# Fitting a nanobody to a VapC toxin

How can a binder cover greasy side chains while also satisfying the charges and backbone groups around them? The site on this target, a type II toxin-antitoxin system VapC family toxin from an Omnitrophica bacterium, mixes all three across helices, strands and loops. Every structure and outcome here is a prediction, with no affinity experiment behind it.

Target: MSGTSLLLDTNVAIDFLAGEEGAVSFLNDALKKESVIAVSQITRIELLSYPDISDEEQNKVKSFLDGIEVILITEEVEARAIEIRRRNRLKLPDALILATAIACESTLVSNDSQLIRADIPGATVMKIGQG

Starting nanobody: QVQLQESGGGLVQAGGSLRLSCVASGRTIENYPMVWFRQAPGKERKFVAAIALEYTFYAESVKGRFTISRDNAKNTVHLQMNSLKPEDTAVYYCHSGFPLRSGDYWGKGTQVTVSS

Backbone model:
């Protein structure tokens, strides 16, 4: 099925914006496959709240965010994050991002081994960068 | 509510060139991902080229012959197509960004026909 639904964690988004080869290649493939690309509202906050961000960097972040889905922290996302944190030792942002991926039925794209190994019910995690 | 209008298609002999344009309204496209796809009758829509931030991407079949570019002053994306071949015959569509969960918007397309 073309057009898979993907949710990027914050570090993947940062790597793309910084031009990291693995992330650029991954998003190029996603464009070719017409995949839905999303991030959590948490990721939007993290990208835009970077200290001393230049006007140029801020515009780059805004342009990127305008081209994808930004998924808000709804009551469903909140409830799933609470359940995840009760059963796992994840930091709050990670739990919210995983909860978002589950709630919007998206595959989480992350190179974070903790998230990959967590095996959270209902979550699918995909690693990038290593073909 | 983005609206996209493709233009610049037509009939051209093999080896010739065409320049397609996609004018966007309802949104500024500066640094925004823009994609060209093409579709021949009865076939699946296929990726041609994309421009996202400072990066350009091309399908292998068009690499070296096609160039995607952006004119921010005119809120327009271009596809310069050189060394055209009969297999490039298709309707060419401009698309803004990645597909959205709420639904996709596609322009009406512009026909390119390459005669041998």
């Amino acid at each position: 099925m073309s057009g898979t639904s993907l949710l990027l964690d914050t570090n993947v988004a940062i790597d793309f914006l910084a031009g990291e080869e693995g992330a650029v290649s991954f998003l190029n493939d996603a464009l070719k496959k017409e995949s839905v690309i999303a991030v959590s509202q948490i990721t939007r906050i993290e990208l835009l709240s970077y200290p001393d961000i230049s006007d140029e960097e801020q515009n780059k972040v805004k342009s990127f965010l305008d081209g994808i889905e930004v998924i808000l922290i709804t009551e469903e996302v909140e409830a799933r994050a609470i359940e995840i944190r009760r059963r796992n030792r994840l930091k709050l942002p990670d739990a919210l991002i995983l909860a978002t991926a589950i709630a919007c039925e998206s595959t989480l794209v992350s190179n974070d081994s903790q998230l990959i190994r967590a095996d959270i019910p209902g979550a699918t995690v995909m690693k990038i960068g290593q073909g | 509510q983005v609206q996209l209008q493709e233009s610049g298609g037509g009939l051209v002999q093999a080896g010739g060139s065409l320049r397609l344009s996609c004018v966007a309204s309802g949104r500024t496209i500066e640094n925004y991902p823009m994609v060209w796809f093409r579709q021949a009758p009865g076939k699946e829509r296929k990726f041609v080229a994309a421009i996202a931030l400072e990066y350009t991407f091309y399908a292998e079949s068009v690499k070296g012959r096609f160039t995607i570019s952006r004119d921010n002053a005119k809120n327009t994306v271009h596809l310069q197509m050189n060394s055209l071949k009969p297999e490039d015959t298709a309707v060419y569509y401009c698309h803004s960004g990645f597909p959205l969960r709420s639904g996709d918007y596609w322009g009406k397309g512009t026909q390119v026909t390459v005669s041998s």

Numbering is sequential along each chain, not by an antibody scheme. Each round makes substitutions in the binder's CDR loops and is compared with the template, the best design so far.

## The loops against helix and strand

Problem 1. What follows from E30K in CDR1 with F98M in CDR3?

Solution. The design ranks far worse and has no reliable pose. Binder E30 makes no lasting contact in the template, whereas F98 lies against target A30, L31, I37 and I68. Losing that ring is a plausible cause, though the charge reversal may contribute.

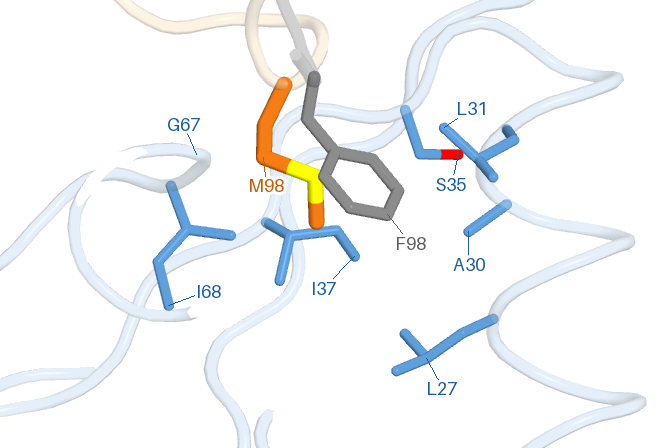
F98M overlaid on the template's pose near target L31, I37 and I68, with the old side chain gray, the new orange and target residues blue. Throughout, dashed lines are the polar contacts of just the one model drawn; some don't hold up in repeat predictions, and the text doesn't count them.

Problem 2. How does A52F in CDR2 fare with L100K in CDR3?

Solution. The modelled interaction gets much stronger, and this becomes the template. Binder A52 only grazes target L31, but F52 reaches target F16 and F64. Binder K100 merely brushes target V36 and E69, where leucine rested on E69. The new aromatic packing seems the likelier benefit, although neither substitution is tested alone.

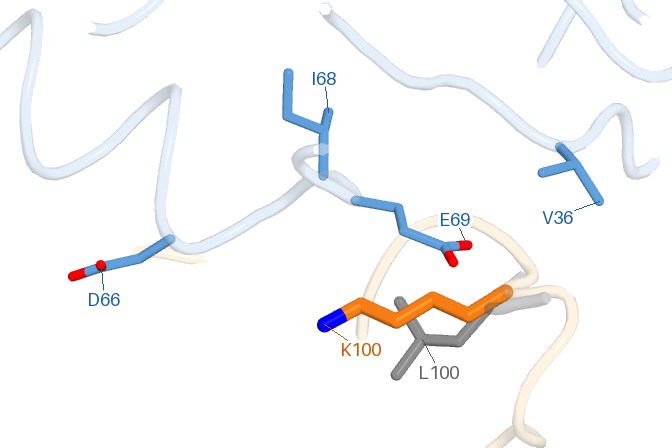
L100K beside target V36, D66, I68 and E69.

Problem 3. What do Y55F in CDR2 and R101L in CDR3 do?

Solution. They give a far poorer predicted binder. Binder position 55 keeps target V24 and trades F16 for G19. Binder L101 retains a backbone hydrogen bond to target E69 and touches V36, but cannot form arginine's salt bridge with E69, which may be the main cost.

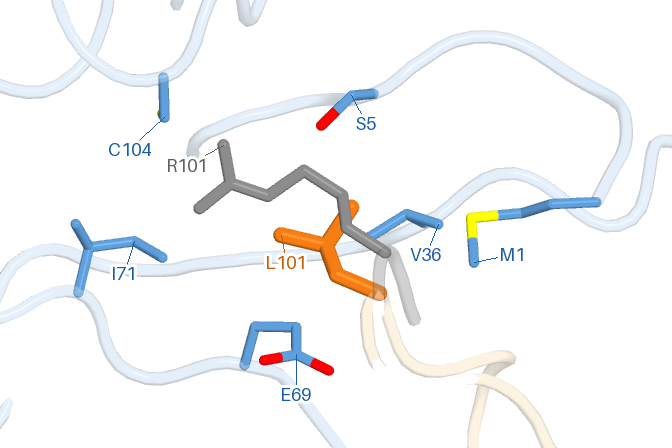
R101L near target S5, V36, E69 and C104.

Problem 4. What is the effect of Y32L in CDR1?

Solution. It ranks far better and is carried forward. The tyrosine rests on target D66 and G67, which leucine hardly touches. Meanwhile binder R27 gains a salt bridge to target D66, F98 reaches target A30, and K100 hydrogen-bonds to the backbone of target I68. A smaller side chain apparently lets its neighbours settle.

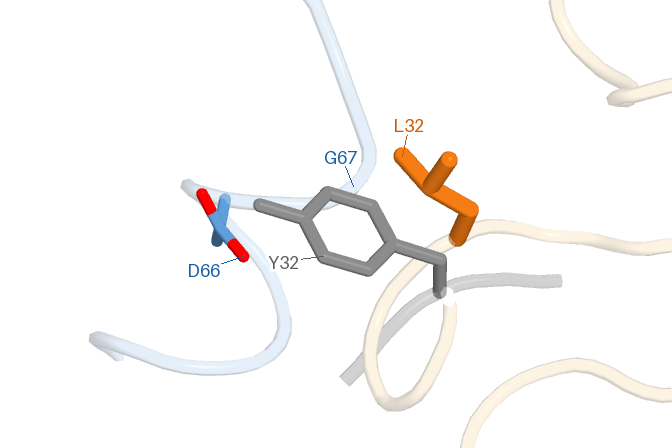
Y32L beside target D66 and G67.

## The hydrophobic patch and its charged edges

Problem 5. How do F52L in CDR2 and F98V in CDR3 compare with the template?

Solution. The modelled interaction is much weaker. Binder L52 keeps target F16 but exchanges F64 for L31. Binder V98 leaves the patch of target L27, A30, L31, I37 and I68, only skimming G67. Both replacements are hydrophobic, so reach and shape probably matter too.

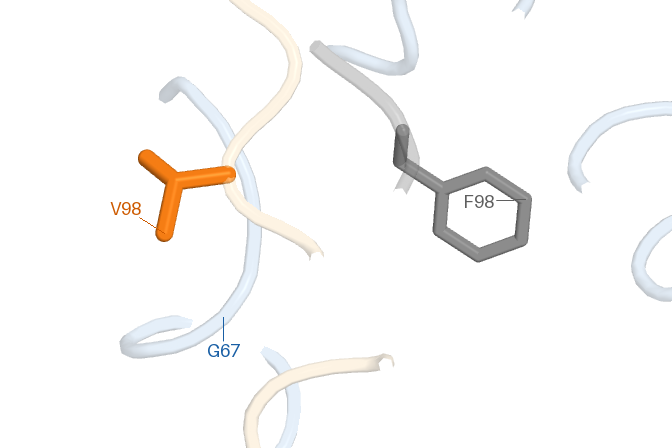
F98V near target G67, with the template overlaid on the new pose.

Problem 6. What happens with R27F in CDR1 and R101E in CDR3?

Solution. The design ranks far worse, with no dependable pose. The template's R27 pairs with target D66, and its R101 lies along target E69 while hydrogen-bonding to S106 and the C104 backbone. Removing both positive charges and adding a negative one plausibly suits this acidic edge poorly.

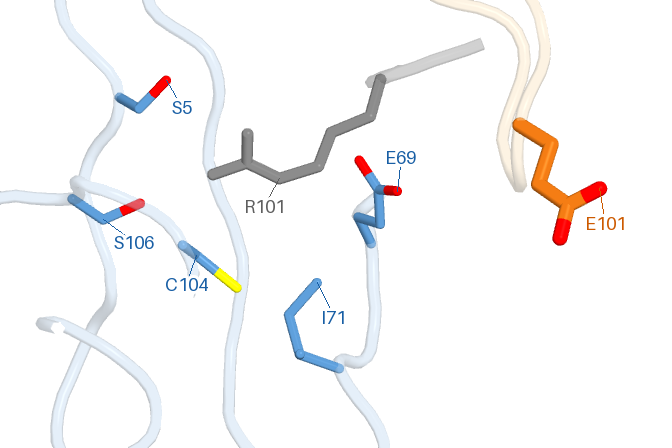
R101E overlaid on the template's pose near target S5, E69, C104 and S106.

Problem 7. Where does L53R in CDR2 with F98Y in CDR3 lead?

Solution. To a far poorer predicted binder, whose placement is uncertain. In the template, binder L53 covers target F16, S63 and F64, and F98 occupies the hydrophobic patch. A charge or a hydroxyl could be costly to bury in such places.

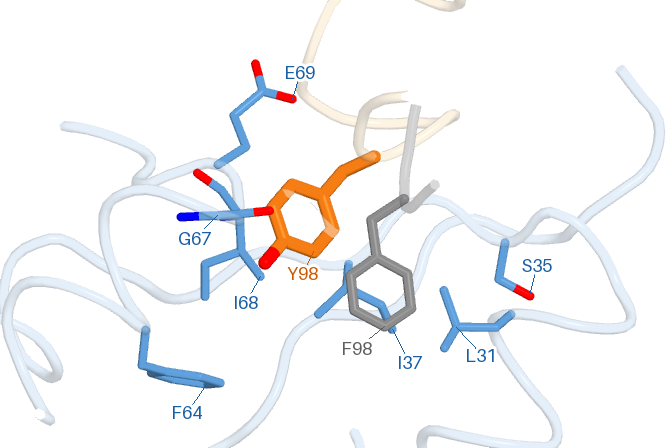
F98Y overlaid on the template's pose near target L31, I37, F64 and I68.

Problem 8. What comes of R27Y in CDR1 with E54D in CDR2?

Solution. The modelled interaction weakens sharply. Binder R27's salt bridge to target D66 and E54's to target K60 both vanish, and neither replacement holds a contact. Tyrosine lacks the charge, and aspartate is probably too short.

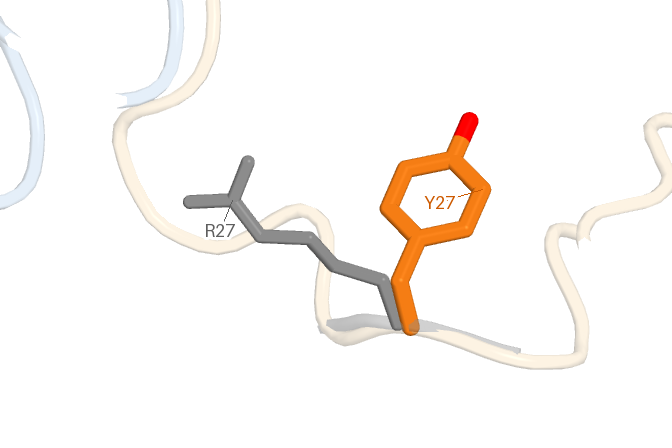
R27Y with the template overlaid on the new pose and no target residue near enough to draw.

Problem 9. How do Y55E in CDR2 and F98S in CDR3 perform?

Solution. They rank far worse. Binder E55 still touches target F16 and V24 but loses tyrosine's hydrogen bond to the F16 backbone. Binder S98 makes no lasting contact. Binder F52 picks up target L27 and I68, seemingly without making up for the missing ring.

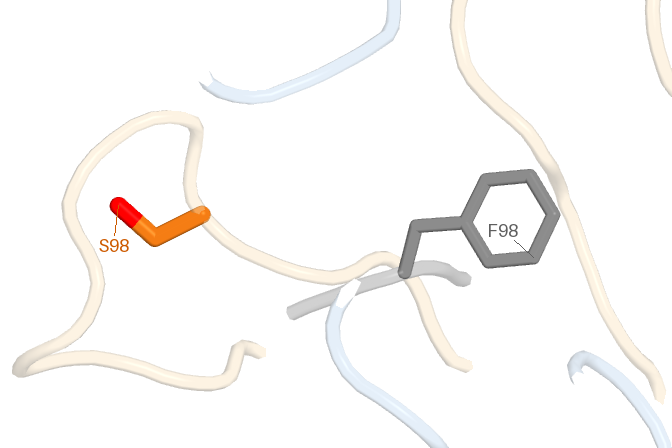
F98S with the template overlaid on the new pose and no target residue within drawing range.

## Along the helices and neighbouring loops

Problem 10. What results from N31Y in CDR1 with D104Y in CDR3?

Solution. This is a far poorer predicted binder, and its pose shifts. Binder N31's hydrogen bonds to target S63 and D66 give way to Y31 bonding with target E56 and leaning on K60. Binder position 104 goes from no steady contact to grazing target E34. Binder F52 loses target F64, so the shift may spoil packing elsewhere.

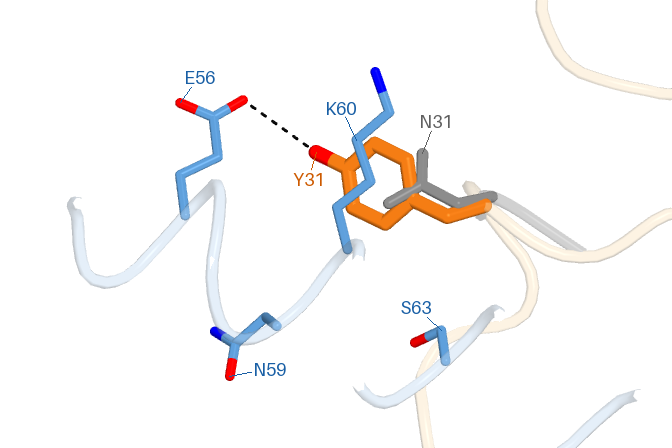
N31Y near target E56, K60 and S63, with the template overlaid on the new pose.

Problem 11. What does L32F in CDR1 do?

Solution. The modelled interaction gets much weaker. The ring presses on target G67, which leucine barely meets, while binder R27 loses its salt bridge to target D66 and F98 loses target A30. Tyrosine here lacked those same contacts, suggesting that aromatic bulk is the obstacle.

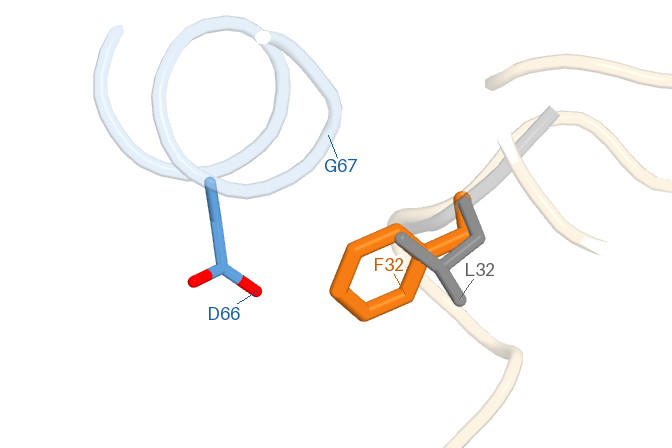
L32F beside target D66 and G67.

Problem 12. How does L53T in CDR2 fare with R101L in CDR3?

Solution. The pair ranks far worse. Binder T53 scarcely reaches target F16 and F64, which leucine covers. Binder L101 touches target V36 and E69 but loses the hydrogen bonds to E69, C104 and S106. Either loss could be responsible.

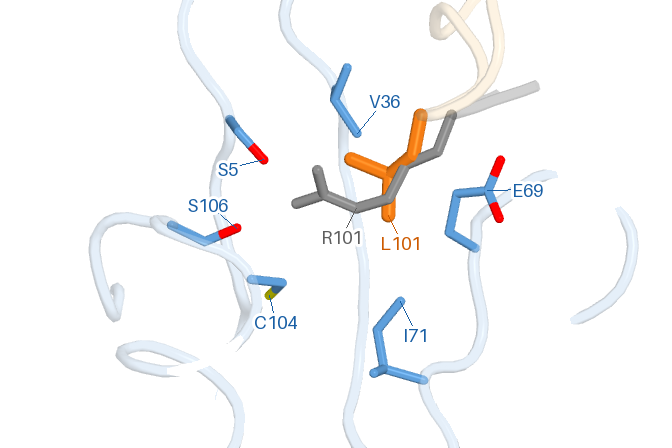
R101L near target V36, E69, C104 and S106.

Problem 13. What about F98L alone in CDR3?

Solution. It makes a poorer predicted binder. Leucine keeps no steady hold on the patch that phenylalanine spans, from target L27 to I68. This isolated substitution suggests that the patch needs the ring's size and shape as well as its hydrophobicity.

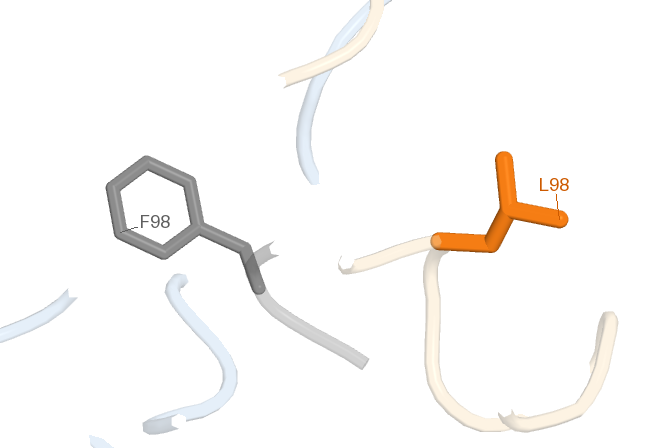
F98L with the template overlaid on the new pose and no target residue close enough to show.

Problem 14. What follows from R27K in CDR1 with Y55I in CDR2?

Solution. The modelled interaction becomes far weaker. Binder K27 keeps the charge but loses target D66, perhaps for want of arginine's reach and forked tip. Binder I55 still contacts target F16 and V24, without the backbone hydrogen bond, and the salt bridge from binder E54 to target K60 also goes.

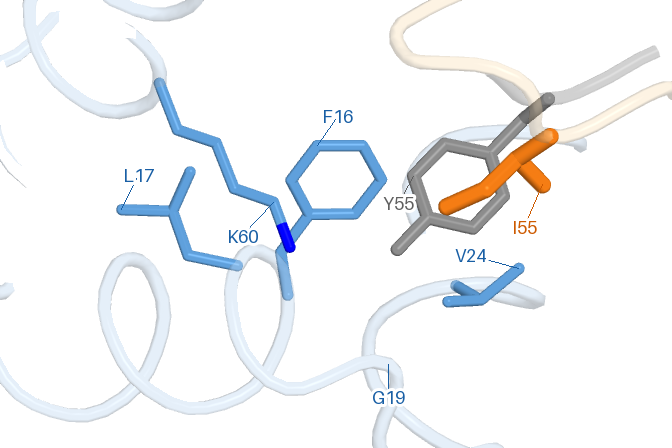
Y55I near target F16, G19, V24 and K60.

Problem 15. What is the effect of F57Y in CDR2?

Solution. It ranks far worse. Phenylalanine lies on target V24, N28 and L31, whereas tyrosine hydrogen-bonds to N28 and contacts K32, leaving V24 and L31. The hydroxyl apparently draws the ring off its hydrophobic seat.

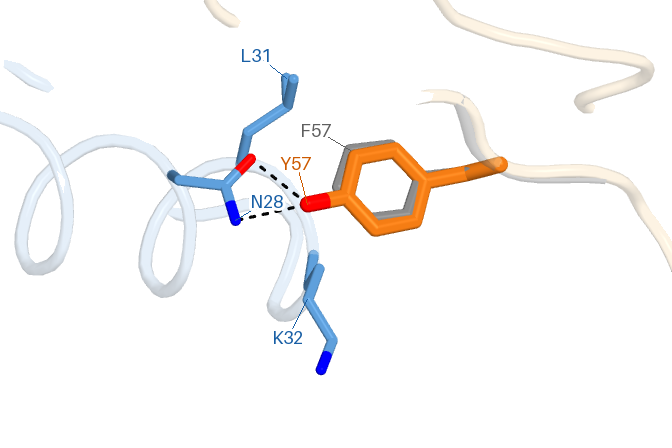
F57Y near target N28, L31 and K32, with the template overlaid on the new pose.

Problem 16. How does N31I in CDR1 compare?

Solution. It ranks about the same, and the template stands. Isoleucine replaces the hydrogen bonds to target S63 and D66 with packing against target F16, K60, S63 and F64. The pose shifts, and framework residues F37 and F47 leave target E34 and K32. Gains and losses seem to cancel.

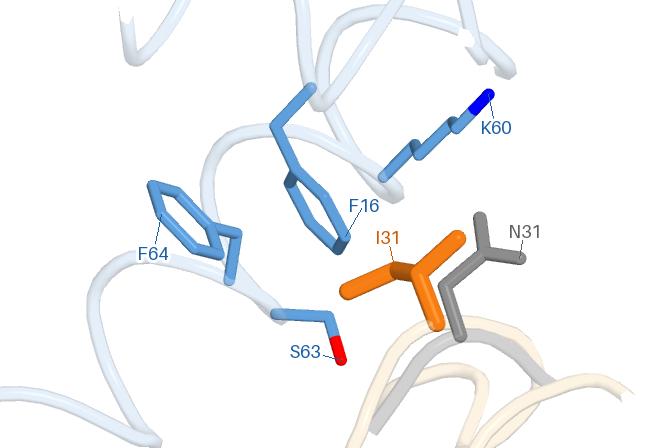
N31I near target F16, K60, S63 and F64, with the template overlaid on the new pose.

## Around the target's backbone

Problem 17. What do P99K and K100R do together in CDR3?

Solution. The modelled interaction gets stronger, and both enter the template. Binder P99 touches target E34, whereas K99 runs along target G67, I68 and E69 and hydrogen-bonds to the D66 backbone. Binder position 100 gives up its bond to the target I68 backbone, instead resting on V36 and taking over from R101 a backbone hydrogen bond to E69. Binder F98 gains a backbone bond with target I37. Removing proline may free the loop to fit these strands.

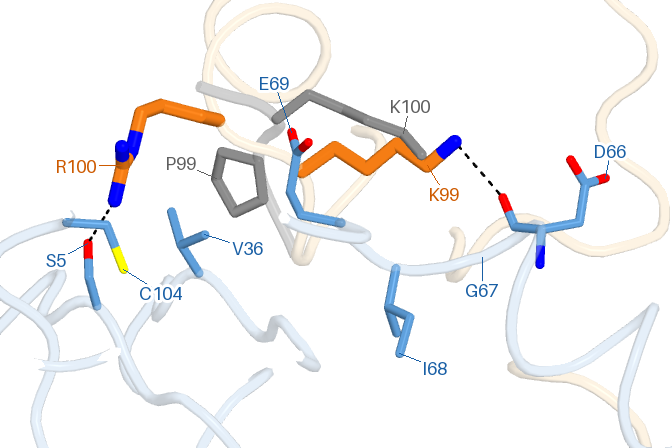
P99K and K100R near target V36, D66, G67, I68 and E69.

Problem 18. What happens with Y55F in CDR2 and K99S in CDR3?

Solution. The predicted interaction is essentially unchanged, so neither is kept. Binder F55 retains target F16 and V24 and adds G19, while S99 loses lysine's contacts, save a light touch on target E69. The contacts do not explain the tie, but neither the hydroxyl nor the lysine looks indispensable.

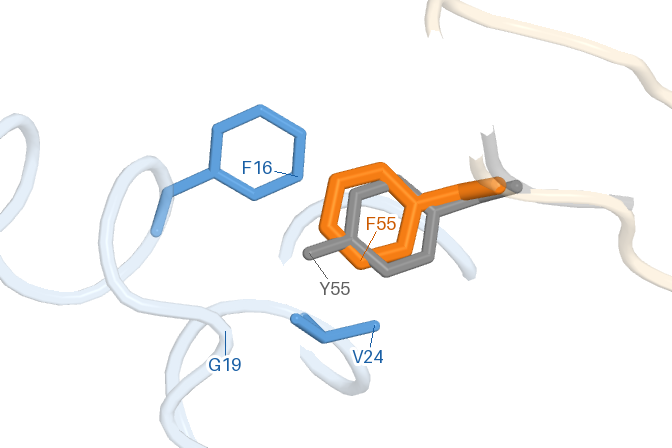
Y55F near target F16, G19 and V24.

## What the target wants

The best design comes from round 17. It carries Y32L, A52F, P99K and L100R, ranks far better than the start, and has a confidently predicted interface.

Final nanobody: QVQLQESGGGLVQAGGSLRLSCVASGRTIENLPMVWFRQAPGKERKFVAAIFLEYTFYAESVKGRFTISRDNAKNTVHLQMNSLKPEDTAVYYCHSGFKRRSGDYWGKGTQVTVSS

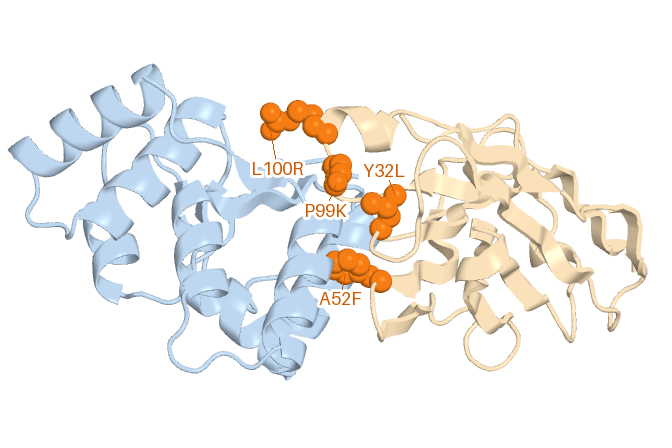
The final complex, with the target pale blue, the binder pale orange and side chains that differ from the start as orange spheres.

The predictions favor a hydrophobic centre: binder F98 on target L27, A30, L31, I37 and I68, F52 and L53 on target F16 and F64, and F57 on target V24 and L31. Binder position 55 appears to accept either tyrosine or phenylalanine.

At the edges they favor long, complementary charges, with binder R27 facing target D66, E54 facing target K60 and framework R45 facing target E34. Binder K99 and R100 suit the stretch from target D66 to E69, and R101 is best retained. Support for these charges comes from paired substitutions or contacts alone, so it is less certain.

The clearest things to avoid, by these predictions, are an aromatic ring at binder position 32, where leucine does better, a hydroxyl on binder F57, and a smaller side chain in place of binder F98.